# Side-chain edits in a nanobody directed at the Lon protease N-terminal domain

The surface covered by the binder lay on the helices of the N-terminal domain of Lon protease from Desulforamulus reducens. It brought together stretches distant in sequence, and mixed small residues and exposed nonpolar side chains with glutamates, lysines and other charged groups. The binder was a nanobody (VHH) of 122 residues. All structures and binding outcomes described here were predicted by computation, and none came from an experiment.

Target sequence: LPLLPLRGILVFPYMVIHLDVGREKSIQAIEEAMVQDRMIFLATQREAQTDEPTVDDIYNIGTVAEVKQLLKLPGGTIRVLVEGIARAKIEKYEHQDPYFRVEVQQYSEEFEKGAEVEALMRSLVYQFEQYVKLSKRIPPETVVSVVNLEEPGRLADIIASHLALKIEDKQNVLESVEIVDRLEKLCGIVAKEL

Starting nanobody: QVQLQESGGGLVQAGGSLRLSCAASGTISDAFYVGWYRQAPGKERELVASIFTDVLTFYADSVKGRFTISRDNAKNTVYLQMNSLKPEDTAVYYCAVRVLDSGRHRSIYRYWGQGTQVTVSS

A model of the two together, with the target as the first chain:
């Protein structure tokens, strides 16, 4: 997959977001994705200010995404609408020039829903409700949309995408590939933020 | 580090009651999650009851209306009141707490007790 390193932004599965892309390697990665199947790999940089990241400057776990729309802006910048699909790990860099290209392994999210998962899901929804009440930037109807989610991984990732967390905390959640661990981590992080 | 020790288990006749206690060696006021789990022979450990923060309780369907979880942060103790006990409640009962590390990496620490045997005779 073509790789788009992200500066100060992390994209979870199910997240739909616009990205403004100005770096030449990143523009070439997106153009290559558009020629093929519109699939791209999104991985956050360890430091947002790094203009020319190397392999060591990019997290190994990121999100497979689809480029939904592309708009060329004045000045050579492009604006893309992306939708996160699945978390994946970089297995190797196929090349780094003229753009980053990576081989990735997607994680499976199979689980058996039991009492502990149900308890953690309820706890996370409760914590998110408190968070929304304190934050004026999140529409209250967002709570209604997440309370009906029955898939624990989807619930976790959608809630995480709405939180104003440090990038390191978001990356820790993304790297929590086991459902119970992800729910636990979110519950603990949100509890501490309140 | 938090060390947990359960007590209050034992042999009881069906329909009886027991109160389990879980004493912690350190403060549990920072624990965002406290819970009681049980494991019968040959079965997987299952969640029985939990408290998220000091507010939201959860009970497994098999124990709703019969069991009550509580916590006393001042005494660093978690309780499980078990009423209307049935033979199928026979198991080793474990308490657990989860704490978010206050350090840079935000790890979840899970602490488990040693377990206490509850045996319900018919």
């Amino acid at each position: 997959l073509p790789l788009l390193p992200l500066r100060g932004i992390l994209v979870f599965p199910y997240m739909v977001i616009h990205l403004d892309v100005g770096r030449e390697k990143s523009i070439q990665a997106i153009e290559e994705a558009m020629v093929q199947d519109r699939m791209i790999f999104l991985a956050t940089q360890r430091e947002a200010q790094t203009d020319e990241p190397t392999v060591d400057d990019i997290y190994n776990i990121g999100t497979v995404a689809e480029v939904k729309q592309l708009l060329k802006l004045p000045g050579g910048t492009i604006r893309v609408l992306v939708e996160g699909i699945a978390r994946a790990k970089i297995e190797k860099y196929e090349h780094q020039d003229p753009y980053f290209r990576v081989e990735v392994q997607q994680y499976s999210e199979e689980f058996e829903k039991g009492a502990e998962v149900e308890a953690l899901m309820r706890s996370l929804v409760y914590q998110f409700e408190q968070y929304v009440k304190l934050s004026k930037r999140i529409p209250p109807e967002t709570v209604v949309s997440v309370v009906n989610l029955e898939e624990p991984g989807r619930l976790a990732d959608i809630i995480a995408s709405h939180l104003a967390l440090k990038i390191e905390d978001k990356q820790n959640v993304l790297e929590s590939v086991e459902i119970v661990d992800r729910l636990e981590k979110l519950c603990g992080i949100v509890a501490k933020e309140l | 580090q938090v060390q947990l020790q359960e007590s209050g288990g034992g042999l009881v006749q069906a329909g009886g009651s027991l109160r389990l206690s879980c004493a912690a060696s350190g403060t549990i006021s920072d624990a965002f999650y406290v819970g009681w789990y049980r494991q019968a022979p040959g079965k997987e450990r299952e969640l029985v009851a939990s408290i998220f923060t000091d507010v939201l309780t959860f009970y497994a369907d098999s124990v709703k209306g019969r069991f009550t979880i509580s916590r006393d942060n001042a005494k660093n103790t978690v309780y499980l009141q078990m009423n209307s006990l049935k033979p199928e409640d026979t198991a080793v009962y474990y308490c657990a707490v989860r704490v978010l590390d206050s350090g840079r990496h935000r790890s979840i620490y899970r602490y488990w007790g040693q377990g206490t045997q509850v045996t319900v005779s018919s």

Residues were numbered sequentially along each chain, without an antibody numbering scheme. In the starting model, CDR2 and nearby framework residues lay along the target from A115 to Q127, while CDR1 and CDR3 mainly met residues between D169 and E193. Each step edited the best design so far, termed the parent, and was compared with it.

## Step 1: F58Q

F58Q, when placed in the parent, appeared unfavorable to predicted binding. In CDR2, F58 had rested against target A115, E118 and A119, whereas the glutamine variant could not be placed reliably on the target. A flexible polar amide was probably a poor substitute for a ring covering alanine methyl groups.

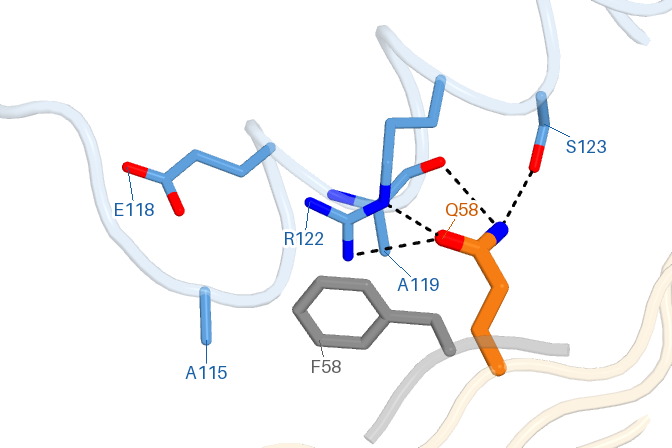
F58Q beside target A115, E118, A119 and R122, with the old side chain in gray, the new one in orange and target residues in blue. Throughout, dashed lines are the polar contacts of just the one model drawn; the text follows the consensus of the predictions, so the two can differ.

## Step 2: F58R

Judged against the parent, F58R conferred diminished predicted binding. Arginine might in principle have paired with target E118, but no dependable binding geometry emerged. Any such attraction apparently failed to replace the packing of the ring, and target R122 presented a like charge nearby.

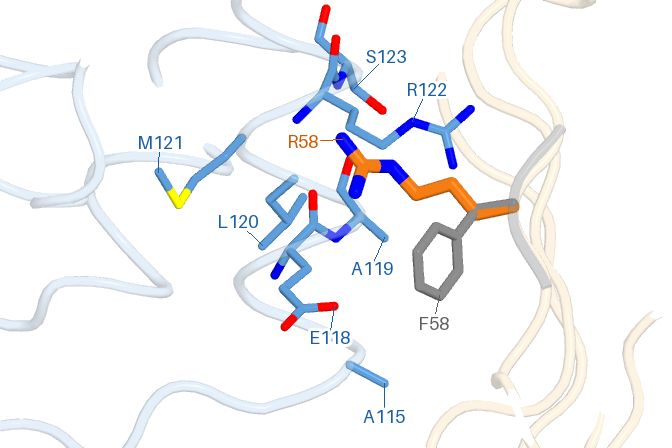
F58R laid onto the parent's pose, near target A115, E118, A119 and R122.

## Step 3: T53S

Following T53S, the modelled complex was less stable. T53 of CDR2 had only grazed target Y126 and Q127, yet removing its methyl group left the nanobody's position uncertain. Such marginal contacts did not explain the loss, although the branched threonine may have helped to shape the loop.

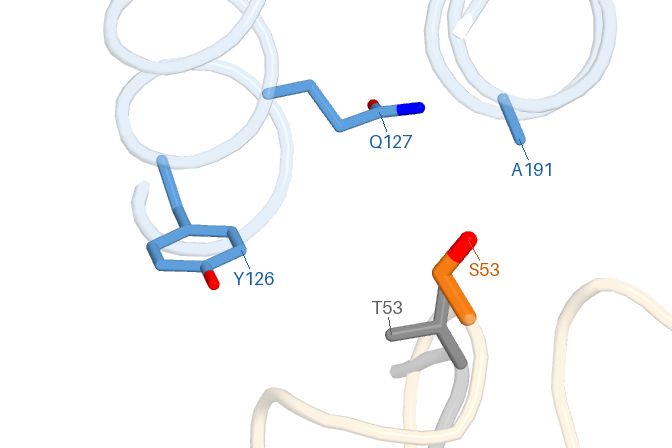
T53S near target Y126, Q127 and A191.

## Step 4: Y33V and R106Y

The combined effect of Y33V and R106Y was to reduce predicted binding. Y33 in CDR1 had no persistent target contact in this parent, while R106 in CDR3 lay against target D169 and formed salt bridges with D169 and E193. The variant had no well-defined binding mode. Removing the positive charge was a plausible cause, but its effect could not be separated from that of Y33V.

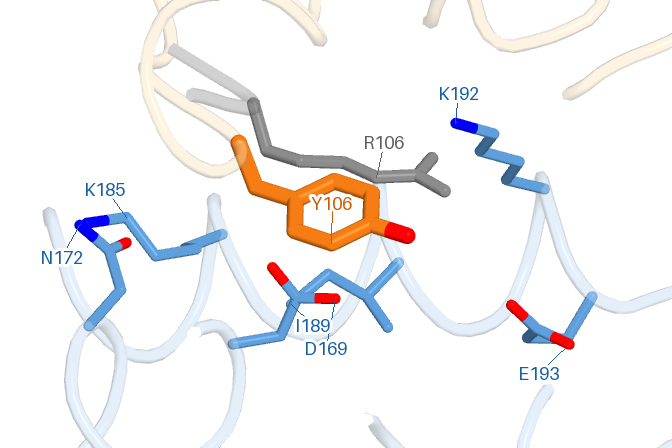
R106Y near target D169, K185 and E193.

## Step 5: F52I and L56W

Together, F52I and L56W seemed unfavorable to computed binding. Both lay in CDR2, where F52 had contacted target S123, Y126, Q127 and C187, and L56 had contacted R122, S123 and Y126. No trustworthy arrangement was found for the variant. The loss of a broad ring at 52, the bulk of an indole at 56, or both might have spoiled the fit.

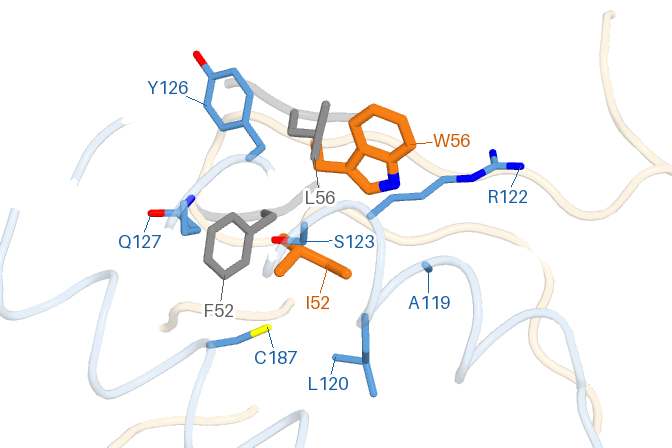
F52I and L56W with target R122, S123, Y126, Q127 and C187.

## Step 6: R106F

Relative to the parent, R106F gave weaker predicted binding. Phenylalanine could not reproduce the arginine's salt bridges to target D169 and E193, and the docking became uncertain. Made alone, this edit suggested that the acidic patch suited a cation better than a neutral ring, a reading also consistent with step 4.

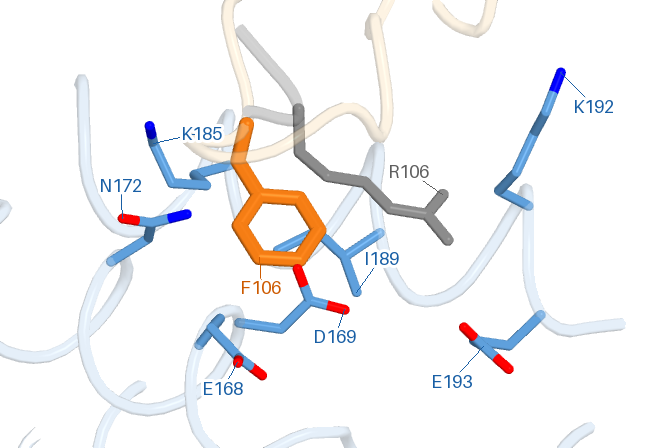
R106F laid onto the parent's pose, near target D169, K185 and E193.

## Step 7: F58H

After F58H, the complex was predicted to be less stable. Histidine preserved a ring at the position facing target A115, E118 and A119, but yielded no convincing placement. Since glutamine, arginine and histidine were all more polar than phenylalanine, this patch seemed to prefer a nonpolar cover.

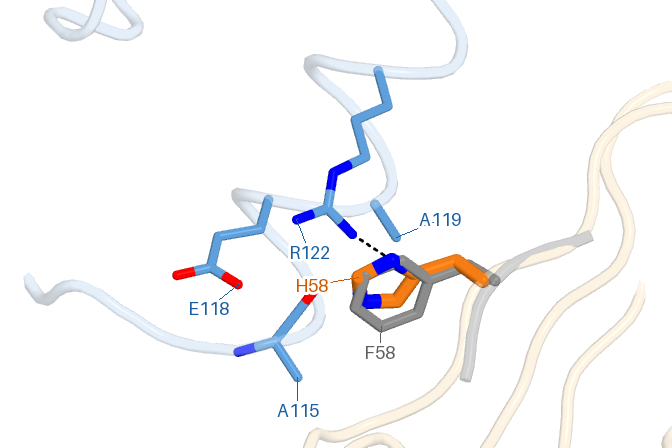
F58H beside target A115, E118, A119 and R122.

## Step 8: F32L

In essence, F32L lowered predicted binding. The CDR1 ring had lain over target C187 and G188, and with leucine the interface could not be modelled with confidence. Glycine leaves a shallow, open spot on a helix, which a flat ring probably covered better than a branched side chain.

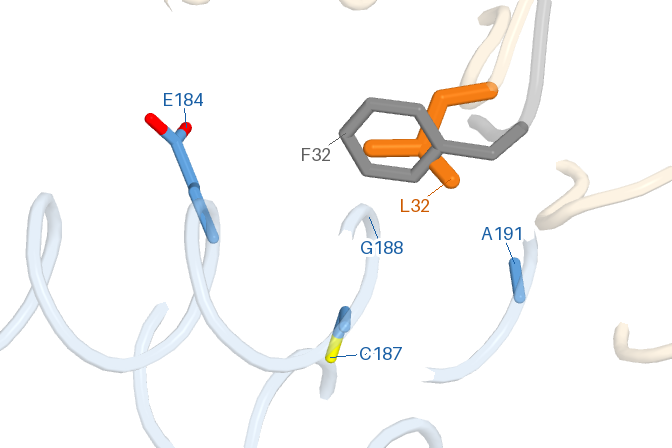
F32L near target E184, C187, G188 and A191.

## Step 9: V55L

Introduced into the parent, V55L appeared detrimental to modelled binding. V55 in CDR2 had leaned on target Y126, while the leucine variant lacked a reliable orientation. The longer side chain may have crowded the tyrosine or altered the loop. The starting design remained the parent.

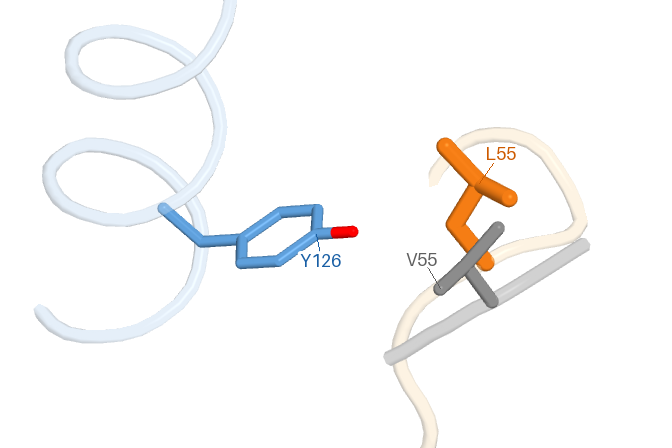
V55L beside target Y126.

## Step 10: L100I

Judged against the parent, L100I conferred improved predicted binding. L100 in CDR3 had touched target I189 and K192; isoleucine kept those contacts and also reached G188. Moving the branch closer to the backbone changed shape without adding bulk, and presumably gave a closer fit beside the glycine. The edit was carried forward.

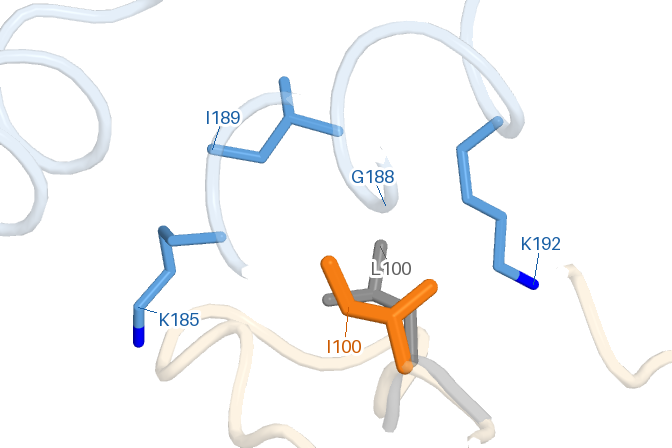
L100I with target K185, G188, I189 and K192.

## Step 11: R98L and H105T

Following R98L and H105T, both in CDR3, the modelled complex was more stable. R98 had formed salt bridges with target E116 and E184, which leucine gave up while still resting against E184. T105 retained the hydrogen bond that H105 had made to target N172, an interaction involving the backbone.

Elsewhere, binder F32 and F52 gained contact with target A191, and binder Y33 settled against target L120. Packing was lost between binder Y37 and target E116 and between binder L56 and target S123, as was a salt bridge from binder R110 to target D181. The nanobody may have shifted to trade polar interactions for nonpolar ones, although neither edit could be credited alone. Both passed into the new parent.

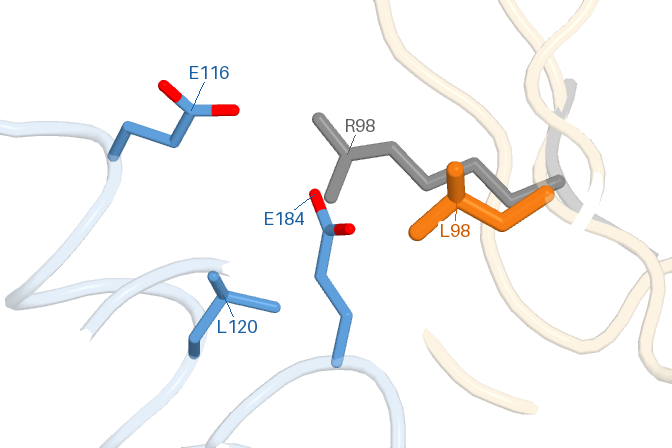
R98L near target E116, L120 and E184.

## Step 12: I108V

I108V essentially left predicted binding as it was. Either side chain at this CDR3 position lay against target E184 and K185, so the extra carbon of isoleucine seemed to contribute little. The parent kept I108.

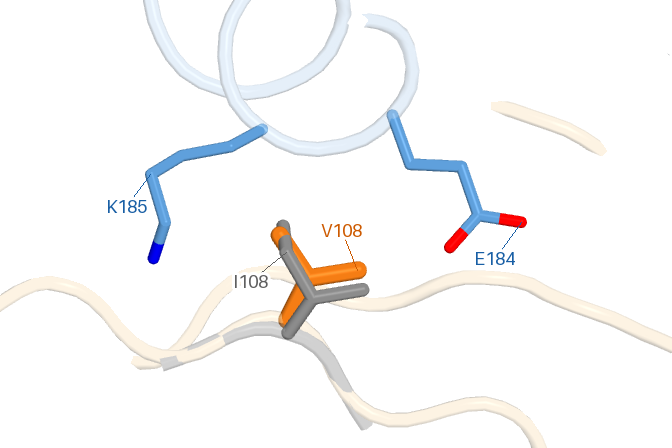
I108V beside target E184 and K185.

## Step 13: L56F

L56F, when placed in the parent, seemed favorable to predicted binding. Leucine had contacted target R122 and Y126. Phenylalanine kept both and recovered S123, while binder T53 gained contact with target A191. A flat ring plausibly spanned this part of the helix better, as aromatic faces pack well against arginine and tyrosine. The larger tryptophan in step 5 had come with F52I in a different parent, so it offered no clean comparison. L56F was retained.

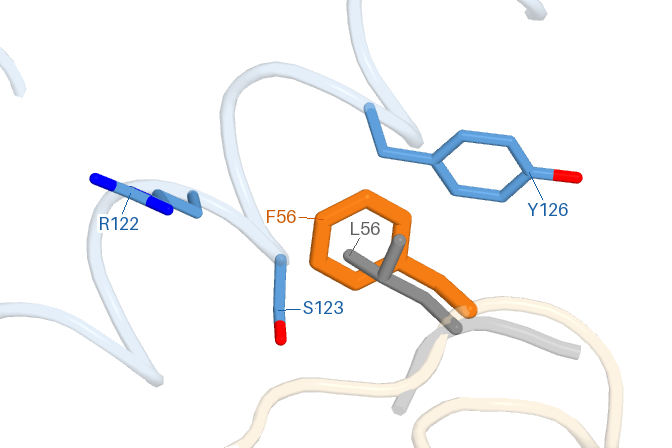
L56F with target R122, S123 and Y126.

## Step 14: Y33F

Compared with the parent, Y33F conferred greatly diminished predicted binding. Y33 had been resting on target L120, but phenylalanine held no lasting target contact, and binder F32 lost its contact with target A191. The hydroxyl may have helped to position CDR1, though no hydrogen bond from it to the target was identified. The parent kept its tyrosine.

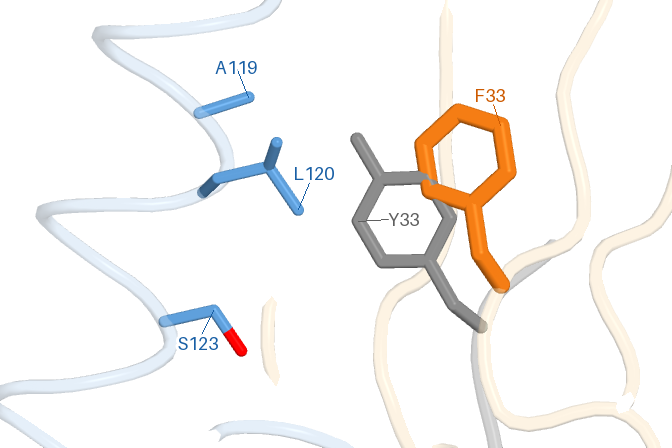
Y33F near target A119, L120 and S123.

## Step 15: S102P

After S102P, the complex was predicted to be far less stable. S102 had made no consistent contact with the target, and the variant could not be positioned with any certainty, so contacts offered no explanation. Proline restricts the backbone and removes an amide hydrogen, either of which might have distorted CDR3. The edit was discarded.

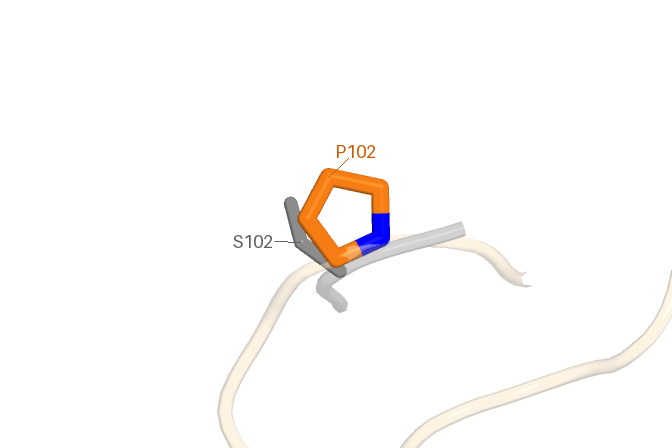
S102P, with no target residue close enough to be drawn.

## Step 16: D30N

The effect of D30N was to reduce predicted binding sharply. D30 in CDR1 had only brushed target K192, yet the asparagine variant had no credible bound arrangement. Neutralizing the aspartate may have removed a longer-range attraction to the lysine or disturbed the loop, but so slight a contact did not account for the size of the loss. The parent was unchanged.

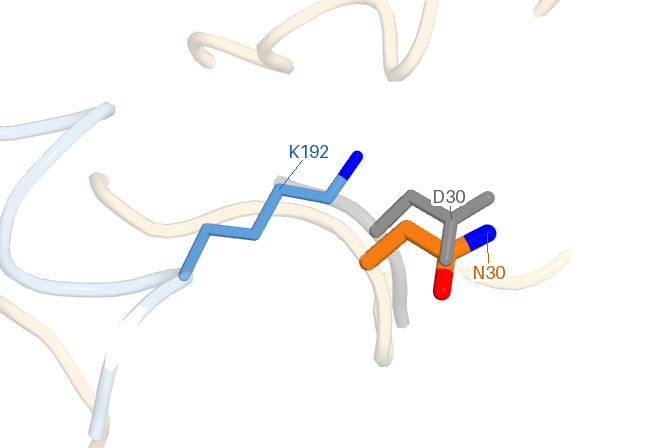
D30N near target K192.

## The final design and the preferences of the target

The best design was the product of step 13, carrying L56F, R98L, L100I and H105T. It was predicted to bind far better than the starting nanobody, and its interface was modelled with confidence.

Final nanobody: QVQLQESGGGLVQAGGSLRLSCAASGTISDAFYVGWYRQAPGKERELVASIFTDVFTFYADSVKGRFTISRDNAKNTVYLQMNSLKPEDTAVYYCAVLVIDSGRTRSIYRYWGQGTQVTVSS

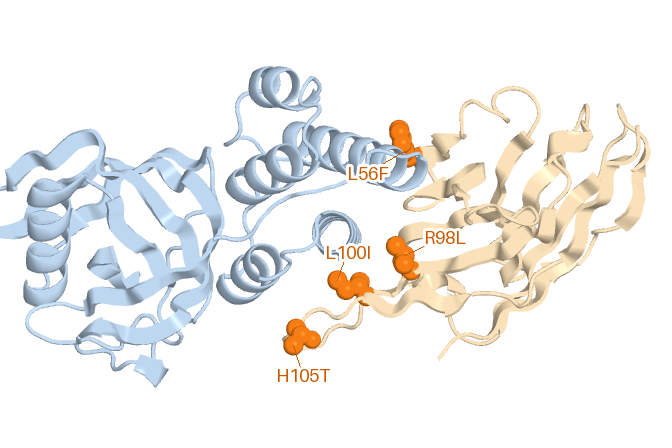
The whole final complex, with the target in pale blue, the binder in pale orange and the side chains that differ from the start as orange spheres.

The predictions favored aromatic and other nonpolar side chains fitted closely to the target helices. In the binder, F58 covered the patch around target A115 and A119, F56 spanned R122 to Y126, F52 reached from S123 across to C187 and A191, and F32 lay over G188. Shape mattered among the aliphatic residues: valine was preferred to leucine at binder position 55 and isoleucine to leucine at 100, whereas position 108 accepted isoleucine or valine. L98 and T105 were supported only as a pair.

Around this packing, the favored design met the target's acidic residues with complementary polar groups. Binder R106 paired with target D169 and E193, binder R104 with E168, and binder R110 with E116 and E184, while framework Y37 hydrogen-bonded to E116. Of these binder positions, only 106 was varied.

The predictions argued against polar replacements at binder position 58, a neutral ring at 106 and leucine in place of the ring at 32. They also favored keeping D30, Y33, T53 and S102, where even modest edits weakened computed binding despite little or no direct contact with the target.